# Fitting a minibinder to a ficolin-3-like protein

The surface in question was rich in tyrosine: a patch of strands bordered by loops and short helices, with a few leucines and charged side chains among the rings. It belonged to a ficolin-3-like protein from the snail Pomacea canaliculata, and the sequence used may represent just one domain.

Target sequence: MRSLPCLVSGLSAIHELTYYTHWDLRVDIVDGRGERRYAEYGYWFLYGASNNYELLMYSYSGDAGDELGPSNRKEFSTYDRDPTGCVRARHSAWWYPDDCGRAYLNSPSASGNVWGDYSNLQFSEIKVRPDYSTLGLTPPPRRMEPRR

Starting binder, a helical chain of 90 residues: NEEEKKEQEVLKIFEEELDFDEMIEKLKKMSKKEREKYLNEIVKEFKKLAKKIIKEHPEFTERQIDRGFNLAMIKFAKKYEKLEKEEKKQ

Predicted structure:
Amino acid sequence: MRSLPCLVSGLSAIHELTYYTHWDLRVDIVDGRGERRYAEYGYWFLYGASNNYELLMYSYSGDAGDELGPSNRKEFSTYDRDPTGCVRARHSAWWYPDDCGRAYLNSPSASGNVWGDYSNLQFSEIKVRPDYSTLGLTPPPRRMEPRR
Amino acid sequence: NEEEKKEQEVLKIFEEELDFDEMIEKLKKMSKKEREKYLNEIVKEFKKLAKKIIKEHPEFTERQIDRGFNLAMIKFAKKYEKLEKEEKKQ
Repeated sequence: MRSLPCLVSGLSAIHELTYYTHWDLRVDIVDGRGERRYAEYGYWFLYGASNNYELLMYSYSGDAGDELGPSNRKEFSTYDRDPTGCVRARHSAWWYPDDCGRAYLNSPSASGNVWGDYSNLQFSEIKVRPDYSTLGLTPPPRRMEPRR
Repeated sequence: NEEEKKEQEVLKIFEEELDFDEMIEKLKKMSKKEREKYLNEIVKEFKKLAKKIIKEHPEFTERQIDRGFNLAMIKFAKKYEKLEKEEKKQ
């Protein structure tokens, strides 16, 4: 399981990860009462800069609710590109639907993050995991490939 | 180039083995909750086909198959987006 880098500064690297292999997406939250919940997506893909880092994902499972569902096929909004006004309203860069949706997890502090009915989060984390067995891909061993 | 040709060949296998238009026609008839469940099944079918291609098509590298998978999912996603946009125009 690999934590995503800072979303604003790491989007190009995240795009490259999804371009070359299949990844599962996992979100973990701890709400204000200390209860842990999660969401998983069995397919996710991030388009590149020419598509404003549009998000594509499917196959939700978990107990946190599918609050990223409205963000499917939405571009990433930032303070300097905020077509819906949601970044200014929520103070978080994110993949906003037109109505700002019910989730954003890119606040400087966990308490500024929201996931559905869960706010004042104690913790939130977005992680990716390669699913090489599903696609039958084996990551090349680094030491083996350079010797060829 | 040769890599792009192989990736397109893999995409064609996905398109021939999985009927994207039939999937869209089924989605049209479903509620939002049913669509969420069916989309999960679609992802499982894509993954299952990718494993089959790996076993049956030694002419493709793993990278070519993964690229073809992503191209197929993107193509399906665009068809579904068109469906959803058409529904909003009603």

All structures and binding effects described here were computed, and none was tested experimentally. A script chose swaps in the binder, and each trial was compared with the working design, the best so far. At the outset, the binder had no reliably modelled position on the target.

## Trial 1: p.Glu81Phe

We begin in the binder's fourth helix, where p.Glu81Phe lowered predicted affinity. An acid gave way to an aromatic ring, but neither version docked convincingly, so no contact explained the drop.

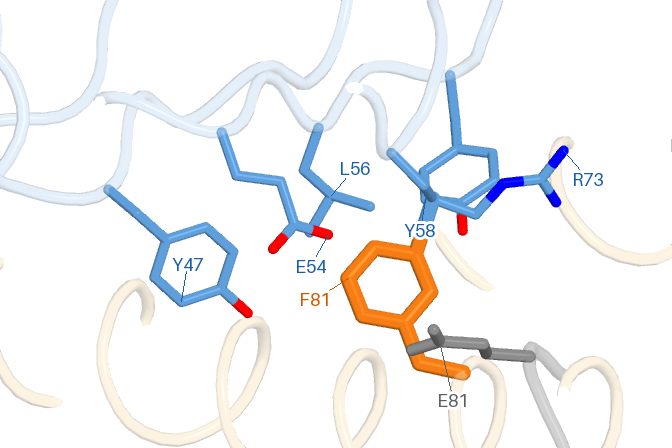
The p.Glu81Phe swap near target Tyr58 and Arg73, with the old side chain gray, the new one orange and target residues blue. The close-ups each come from a single predicted structure, whose polar contacts are dashed; the discussion ignores those that don't recur across predictions.

## Trial 2: p.Val43Thr

With p.Val43Thr, in the third helix, the design was expected to be a weaker binder. Threonine keeps valine's branched shape while adding a hydroxyl. Placement remained uncertain, leaving the cause open.

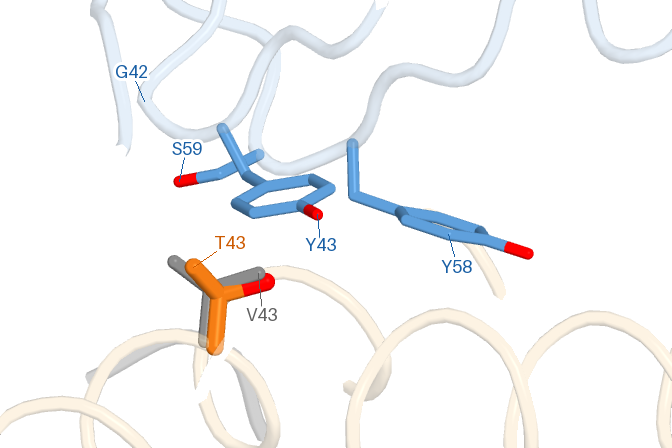
The p.Val43Thr swap near target Tyr43 and Ser59.

## Trial 3: p.Lys47Val

One helical turn along, p.Lys47Val made predicted affinity fall. A long, positive side chain became short and nonpolar, again without a dependable complex to interpret.

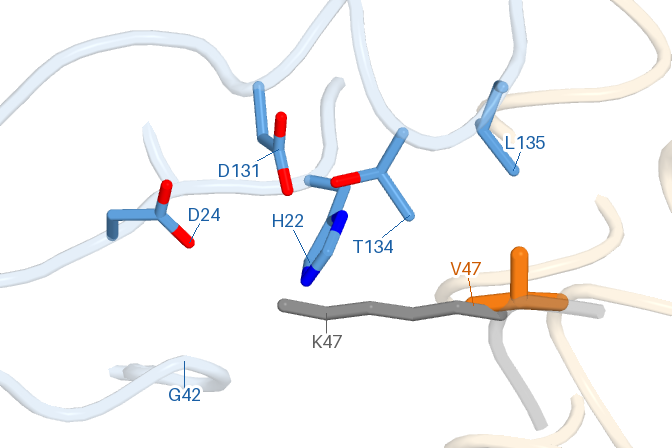
The p.Lys47Val swap near target Asp24, Asp131 and Thr134.

## Trial 4: p.Glu81Gln

Back in the fourth helix, p.Glu81Gln gave a weaker predicted binder. It removed the charge while preserving size, and the binder still found no definite seat.

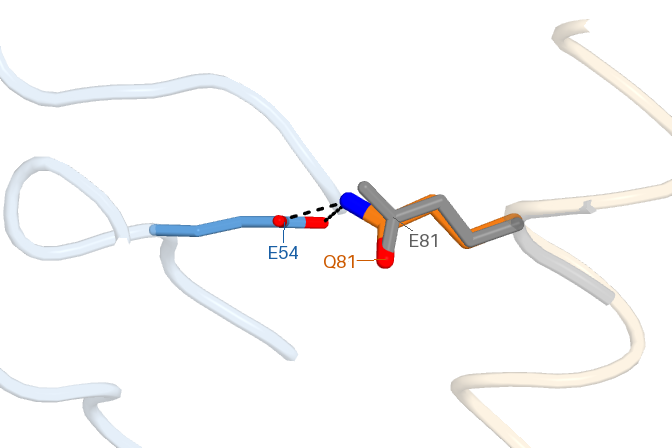
The p.Glu81Gln swap near target Glu54, with the old binder laid onto the new pose.

## Trial 5: p.Glu81Tyr

Predicted affinity fell with p.Glu81Tyr. This ring carried a hydroxyl, but like phenylalanine it yielded no trustworthy contacts.

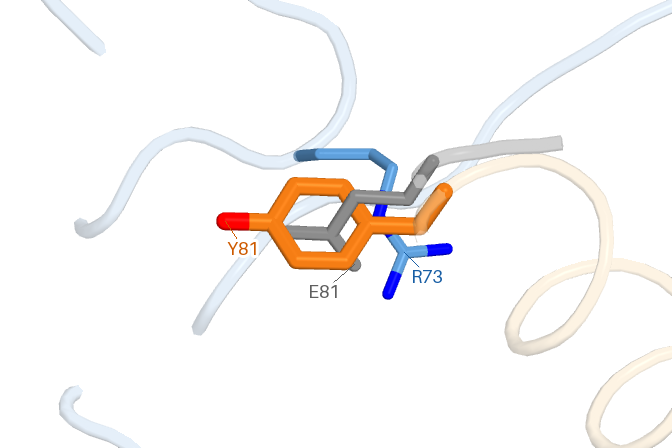
The p.Glu81Tyr swap near target Arg73.

## Trial 6: p.Leu39Tyr and p.Glu62Ile

Together, p.Leu39Tyr and p.Glu62Ile lowered predicted affinity. The third helix gained a ring and the fourth traded an acid for a hydrophobe. Docking stayed unresolved, neither swap could be singled out, and the starting sequence remained the working design.

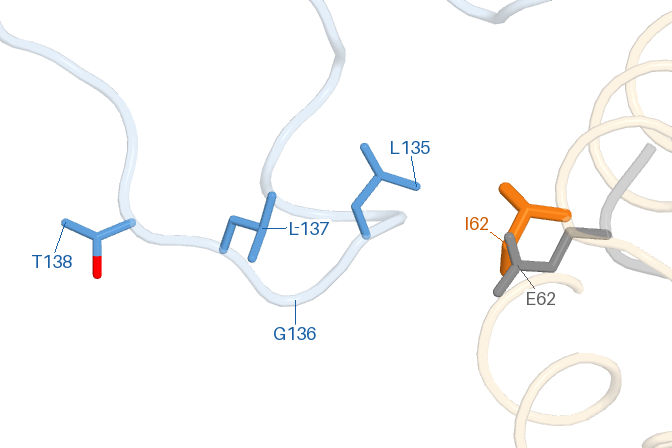
The p.Glu62Ile swap near target Leu135 and Leu137.

## Trial 7: p.Asp66Asn

With p.Asp66Asn, in the fourth helix, predicted affinity rose. The binder now took a defined position, with Asn66 hydrogen-bonding to the backbone of target Tyr20 and resting against Tyr20 and Thr21.

Why might so small a change matter? Asparagine can donate a hydrogen bond, which charged aspartate cannot, and it costs less to shield from water. Either could help beside an exposed backbone. Asn66 entered the working design.

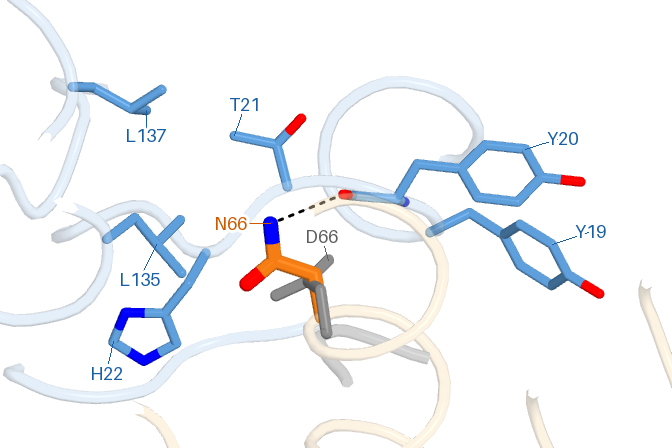
The p.Asp66Asn swap near target Tyr20 and Thr21.

## Trial 8: p.Val43Arg and p.Asn66Ser

Combining p.Val43Arg and p.Asn66Ser made predicted affinity fall sharply. Binder Val43 had nestled against target Tyr43 and Ser59, while Asn66 held the Tyr20 backbone; now the complex lost its definition altogether. Arginine may have been too bulky and charged, or serine too short, but the pairing could not tell us which. Both were dropped.

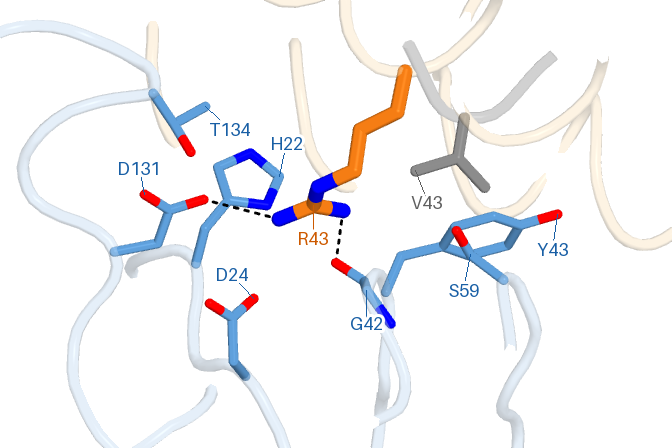
The p.Val43Arg swap near target Tyr43 and Ser59.

## Trial 9: p.Glu36Gln and p.Ala77Leu

The design carrying p.Glu36Gln and p.Ala77Leu was expected to be a stronger binder. In the third helix, Glu36 had sat close to the like charge of target Asp66; neutral Gln36 only brushed that residue and Tyr60.

In the fourth helix, Ala77 had contacted target Leu56 and Tyr58, with a backbone hydrogen bond to Arg73. Leu77 lay against target Tyr43 and Tyr58 instead, while binder Met73 lost touch with Tyr58. Less repulsion or fuller packing against the rings could account for the gain. Both swaps were kept.

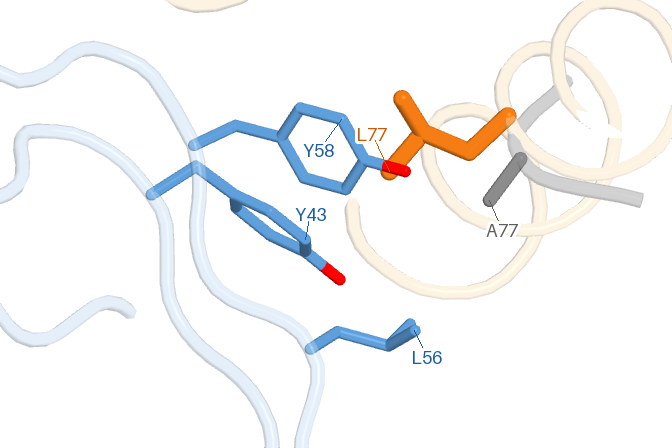
The p.Ala77Leu swap near target Tyr43, Leu56 and Tyr58.

## Trial 10: p.Lys48Glu and p.Lys51Arg

Predicted affinity rose with p.Lys48Glu and p.Lys51Arg, both in the third helix. Position 48 made no lasting target contact either way. Lys51 had merely grazed target Ser133 and Thr134, whereas Arg51 hydrogen-bonded to the Ser133 backbone and leaned on Thr134. Arginine's reach and multiple donors offered a plausible explanation, although its effect was not isolated. The working design took both.

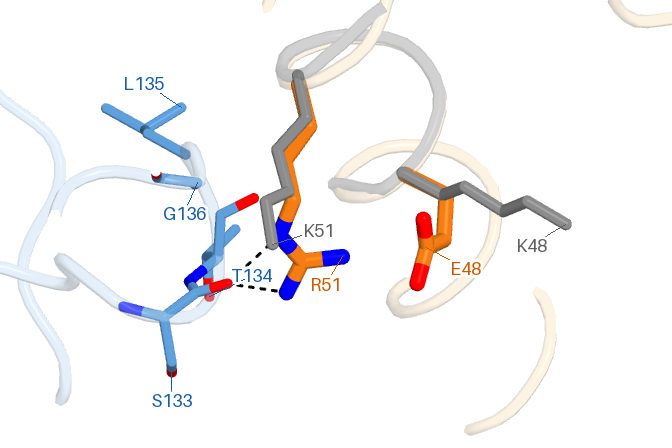
The p.Lys51Arg and p.Lys48Glu swaps with target Ser133 and Thr134.

## Trial 11: p.Arg51Asp and p.Ile74Phe

Pairing p.Arg51Asp with p.Ile74Phe gave a much weaker predicted binder. Asp51 touched target Thr134 and Leu135 but lacked arginine's bond to Ser133. In the fourth helix, Ile74 had met target Phe45 and Tyr47, while Phe74 met Phe45 and Leu56. The missing bond, an acid beside leucine or an ill-fitting ring might each have contributed. Neither swap was retained.

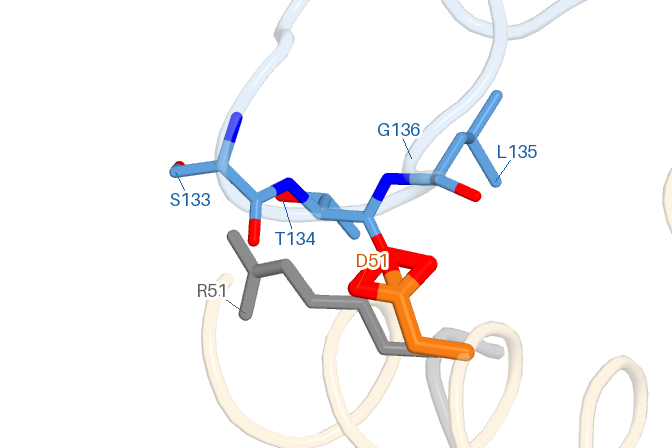
The p.Arg51Asp swap near target Ser133, Thr134 and Leu135.

## Trial 12: p.Glu62Phe

Under p.Glu62Phe, predicted affinity fell. Glu62 had only skimmed target Leu135 and Leu137, and the new ring settled against Leu135. Notice, though, that binder Arg67 lost its hydrogen bond to target Tyr19. The added packing perhaps came at the expense of fit further along the helix. Glutamate stayed.

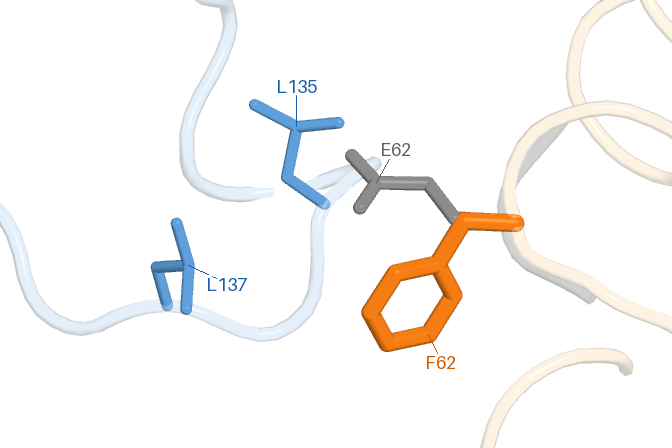
The p.Glu62Phe swap near target Leu135 and Leu137.

## Trial 13: p.Asn40Trp

In the third helix, p.Asn40Trp was expected to make a far weaker binder. Asn40 had rested on target Ser59 and hydrogen-bonded to the Tyr60 backbone. Tryptophan touched and bonded to Ser59 but gave up that backbone link. This strand seemed better served by a compact amide, and asparagine remained.

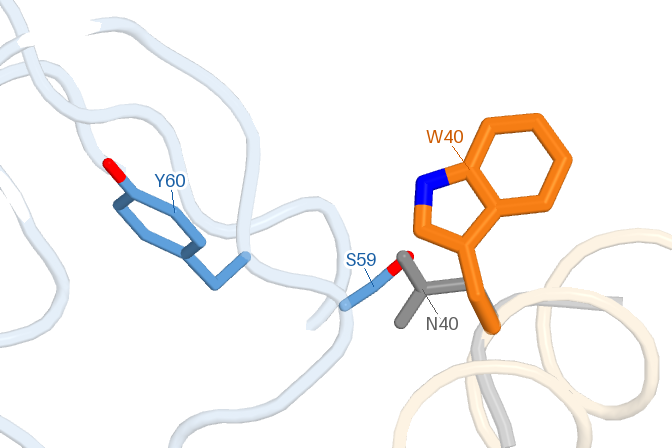
The p.Asn40Trp swap near target Ser59 and Tyr60.

## Trial 14: p.Lys78Asp

Reversing a charge in the fourth helix, p.Lys78Asp raised predicted affinity. Lys78 had scarcely reached target Tyr47; Asp78 formed a salt bridge with target Arg73, while binder Glu84 lost its own bridge to that arginine. Binder Leu77 also gained a backbone hydrogen bond to Arg73, and binder Tyr80 came against target Tyr58. A better-placed acid may have seated this stretch more snugly. Asp78 was carried forward.

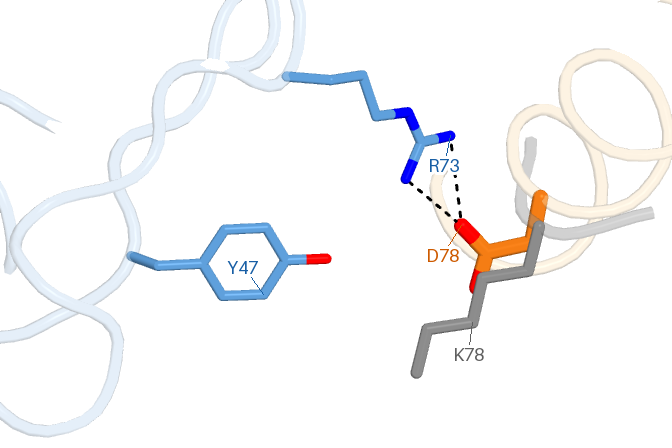
The p.Lys78Asp swap near target Tyr47 and Arg73.

## Trial 15: p.Ala50Lys

With p.Ala50Lys, in the third helix, predicted affinity hardly moved. Alanine had no persistent partner, and lysine just brushed target His22. Binder Asn66 picked up packing against target Tyr20, and binder Asn70 a bond to the Tyr19 backbone, yet these brought no clear benefit. The working design kept alanine.

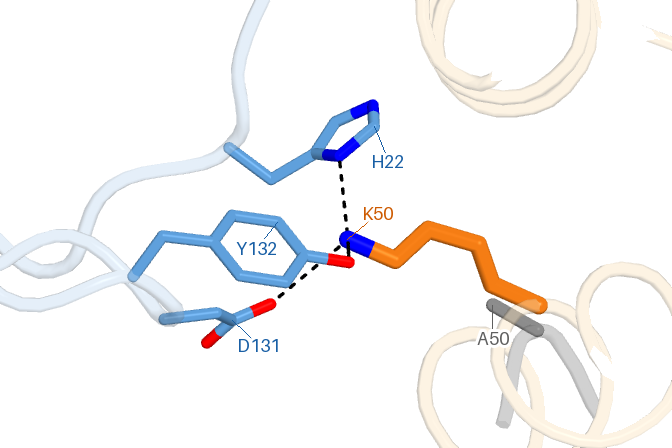
The p.Ala50Lys swap near target His22 and Asp131.

## Trial 16: p.Glu81Tyr

On the current working design, p.Glu81Tyr made predicted affinity rise. Glu81 had both touched target Arg73 and formed a salt bridge with it; tyrosine kept only the packing. Elsewhere, binder Ile54 met target Leu135, Asn66 packed against Tyr20, and Asn70 bonded to the Tyr19 backbone, while binder Lys47 lost its packing on target Asp131.

Aromatic rings can pair favorably with arginine, and Asp78 now supplied a countercharge. Recall that this same swap lowered predicted affinity in trial 5. Its value presumably depended on a binder already positioned to bring the ring to Arg73. Tyr81 was kept.

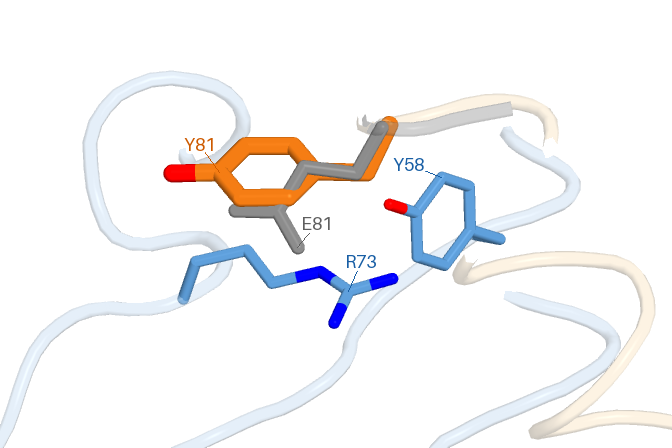
The p.Glu81Tyr swap near target Tyr58 and Arg73.

## Trial 17: p.Lys33Glu and p.Lys88Glu

Predicted affinity was essentially unchanged by p.Lys33Glu and p.Lys88Glu. These positions, in the third and fourth helices, had no sustained target contact with either charge, which probably explained the indifference. Binder Lys47 regained its packing on target Asp131, but the swaps were not adopted.

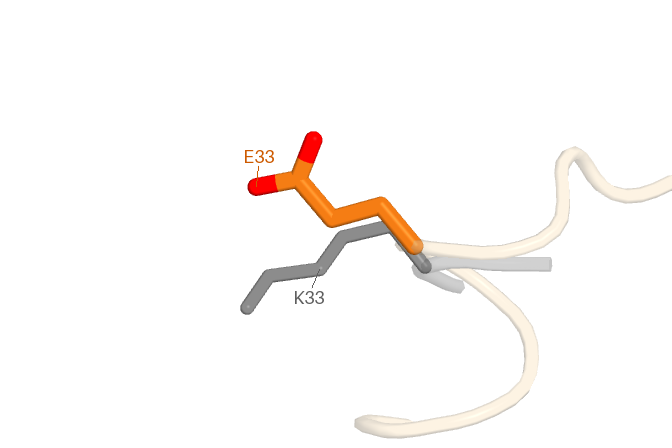
The p.Lys33Glu swap, with no target residue close enough to be drawn.

## What this target wants from a binder

The best design overall came from trial 16, carrying p.Glu36Gln, p.Lys48Glu, p.Lys51Arg, p.Asp66Asn, p.Ala77Leu, p.Lys78Asp and p.Glu81Tyr. It was expected to be a far stronger binder than the start, and its interface was modelled with confidence.

Final sequence: NEEEKKEQEVLKIFEEELDFDEMIEKLKKMSKKERQKYLNEIVKEFKELARKIIKEHPEFTERQINRGFNLAMIKFLDKYYKLEKEEKKQ

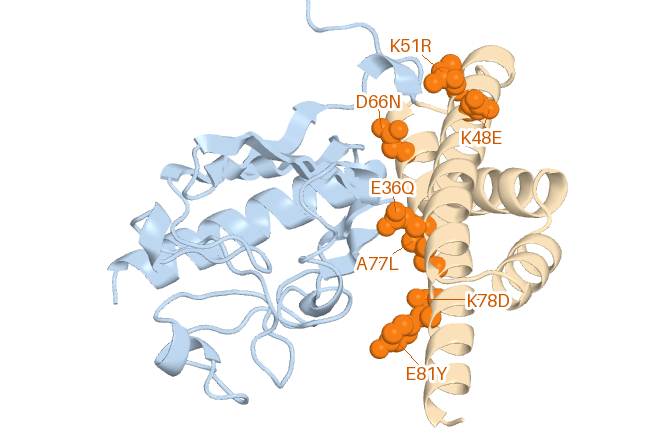
The whole final complex, with the target pale blue, the binder pale orange and side chains that differ from the start as orange spheres.

The predictions favored an interface built on the third and fourth helices, with hydrogen-bonding side chains reaching the target's backbone. Binder Asn66 bonded to Tyr20, Asn70 to Thr18 and Tyr19, Asn40 to Tyr60, and Arg51 to Ser133. Binder Arg63 and Arg67 also lay against target Tyr20 and Tyr19, respectively.

Between those anchors, the models favored nonpolar side chains. Binder Val43, Phe69, Met73 and Leu77 gathered around target Tyr43, Ile74 covered Phe45 and Leu56, Leu77 and Tyr80 met Tyr58, and Ile54 met Leu135. For charged sites, they favored complementary partners: binder Lys47 bridged target Asp24 and Asp131, while an acid at binder position 78 and a ring at 81 engaged target Arg73.

The predictions argued against an acid at binder position 66 and against large rings at 40 or 62. More tentatively, because those swaps came in pairs, they discouraged acids at 36 or 51, arginine at 43, serine at 66 and phenylalanine at 74. Above all, they disfavored trading an existing hydrogen bond for extra bulk.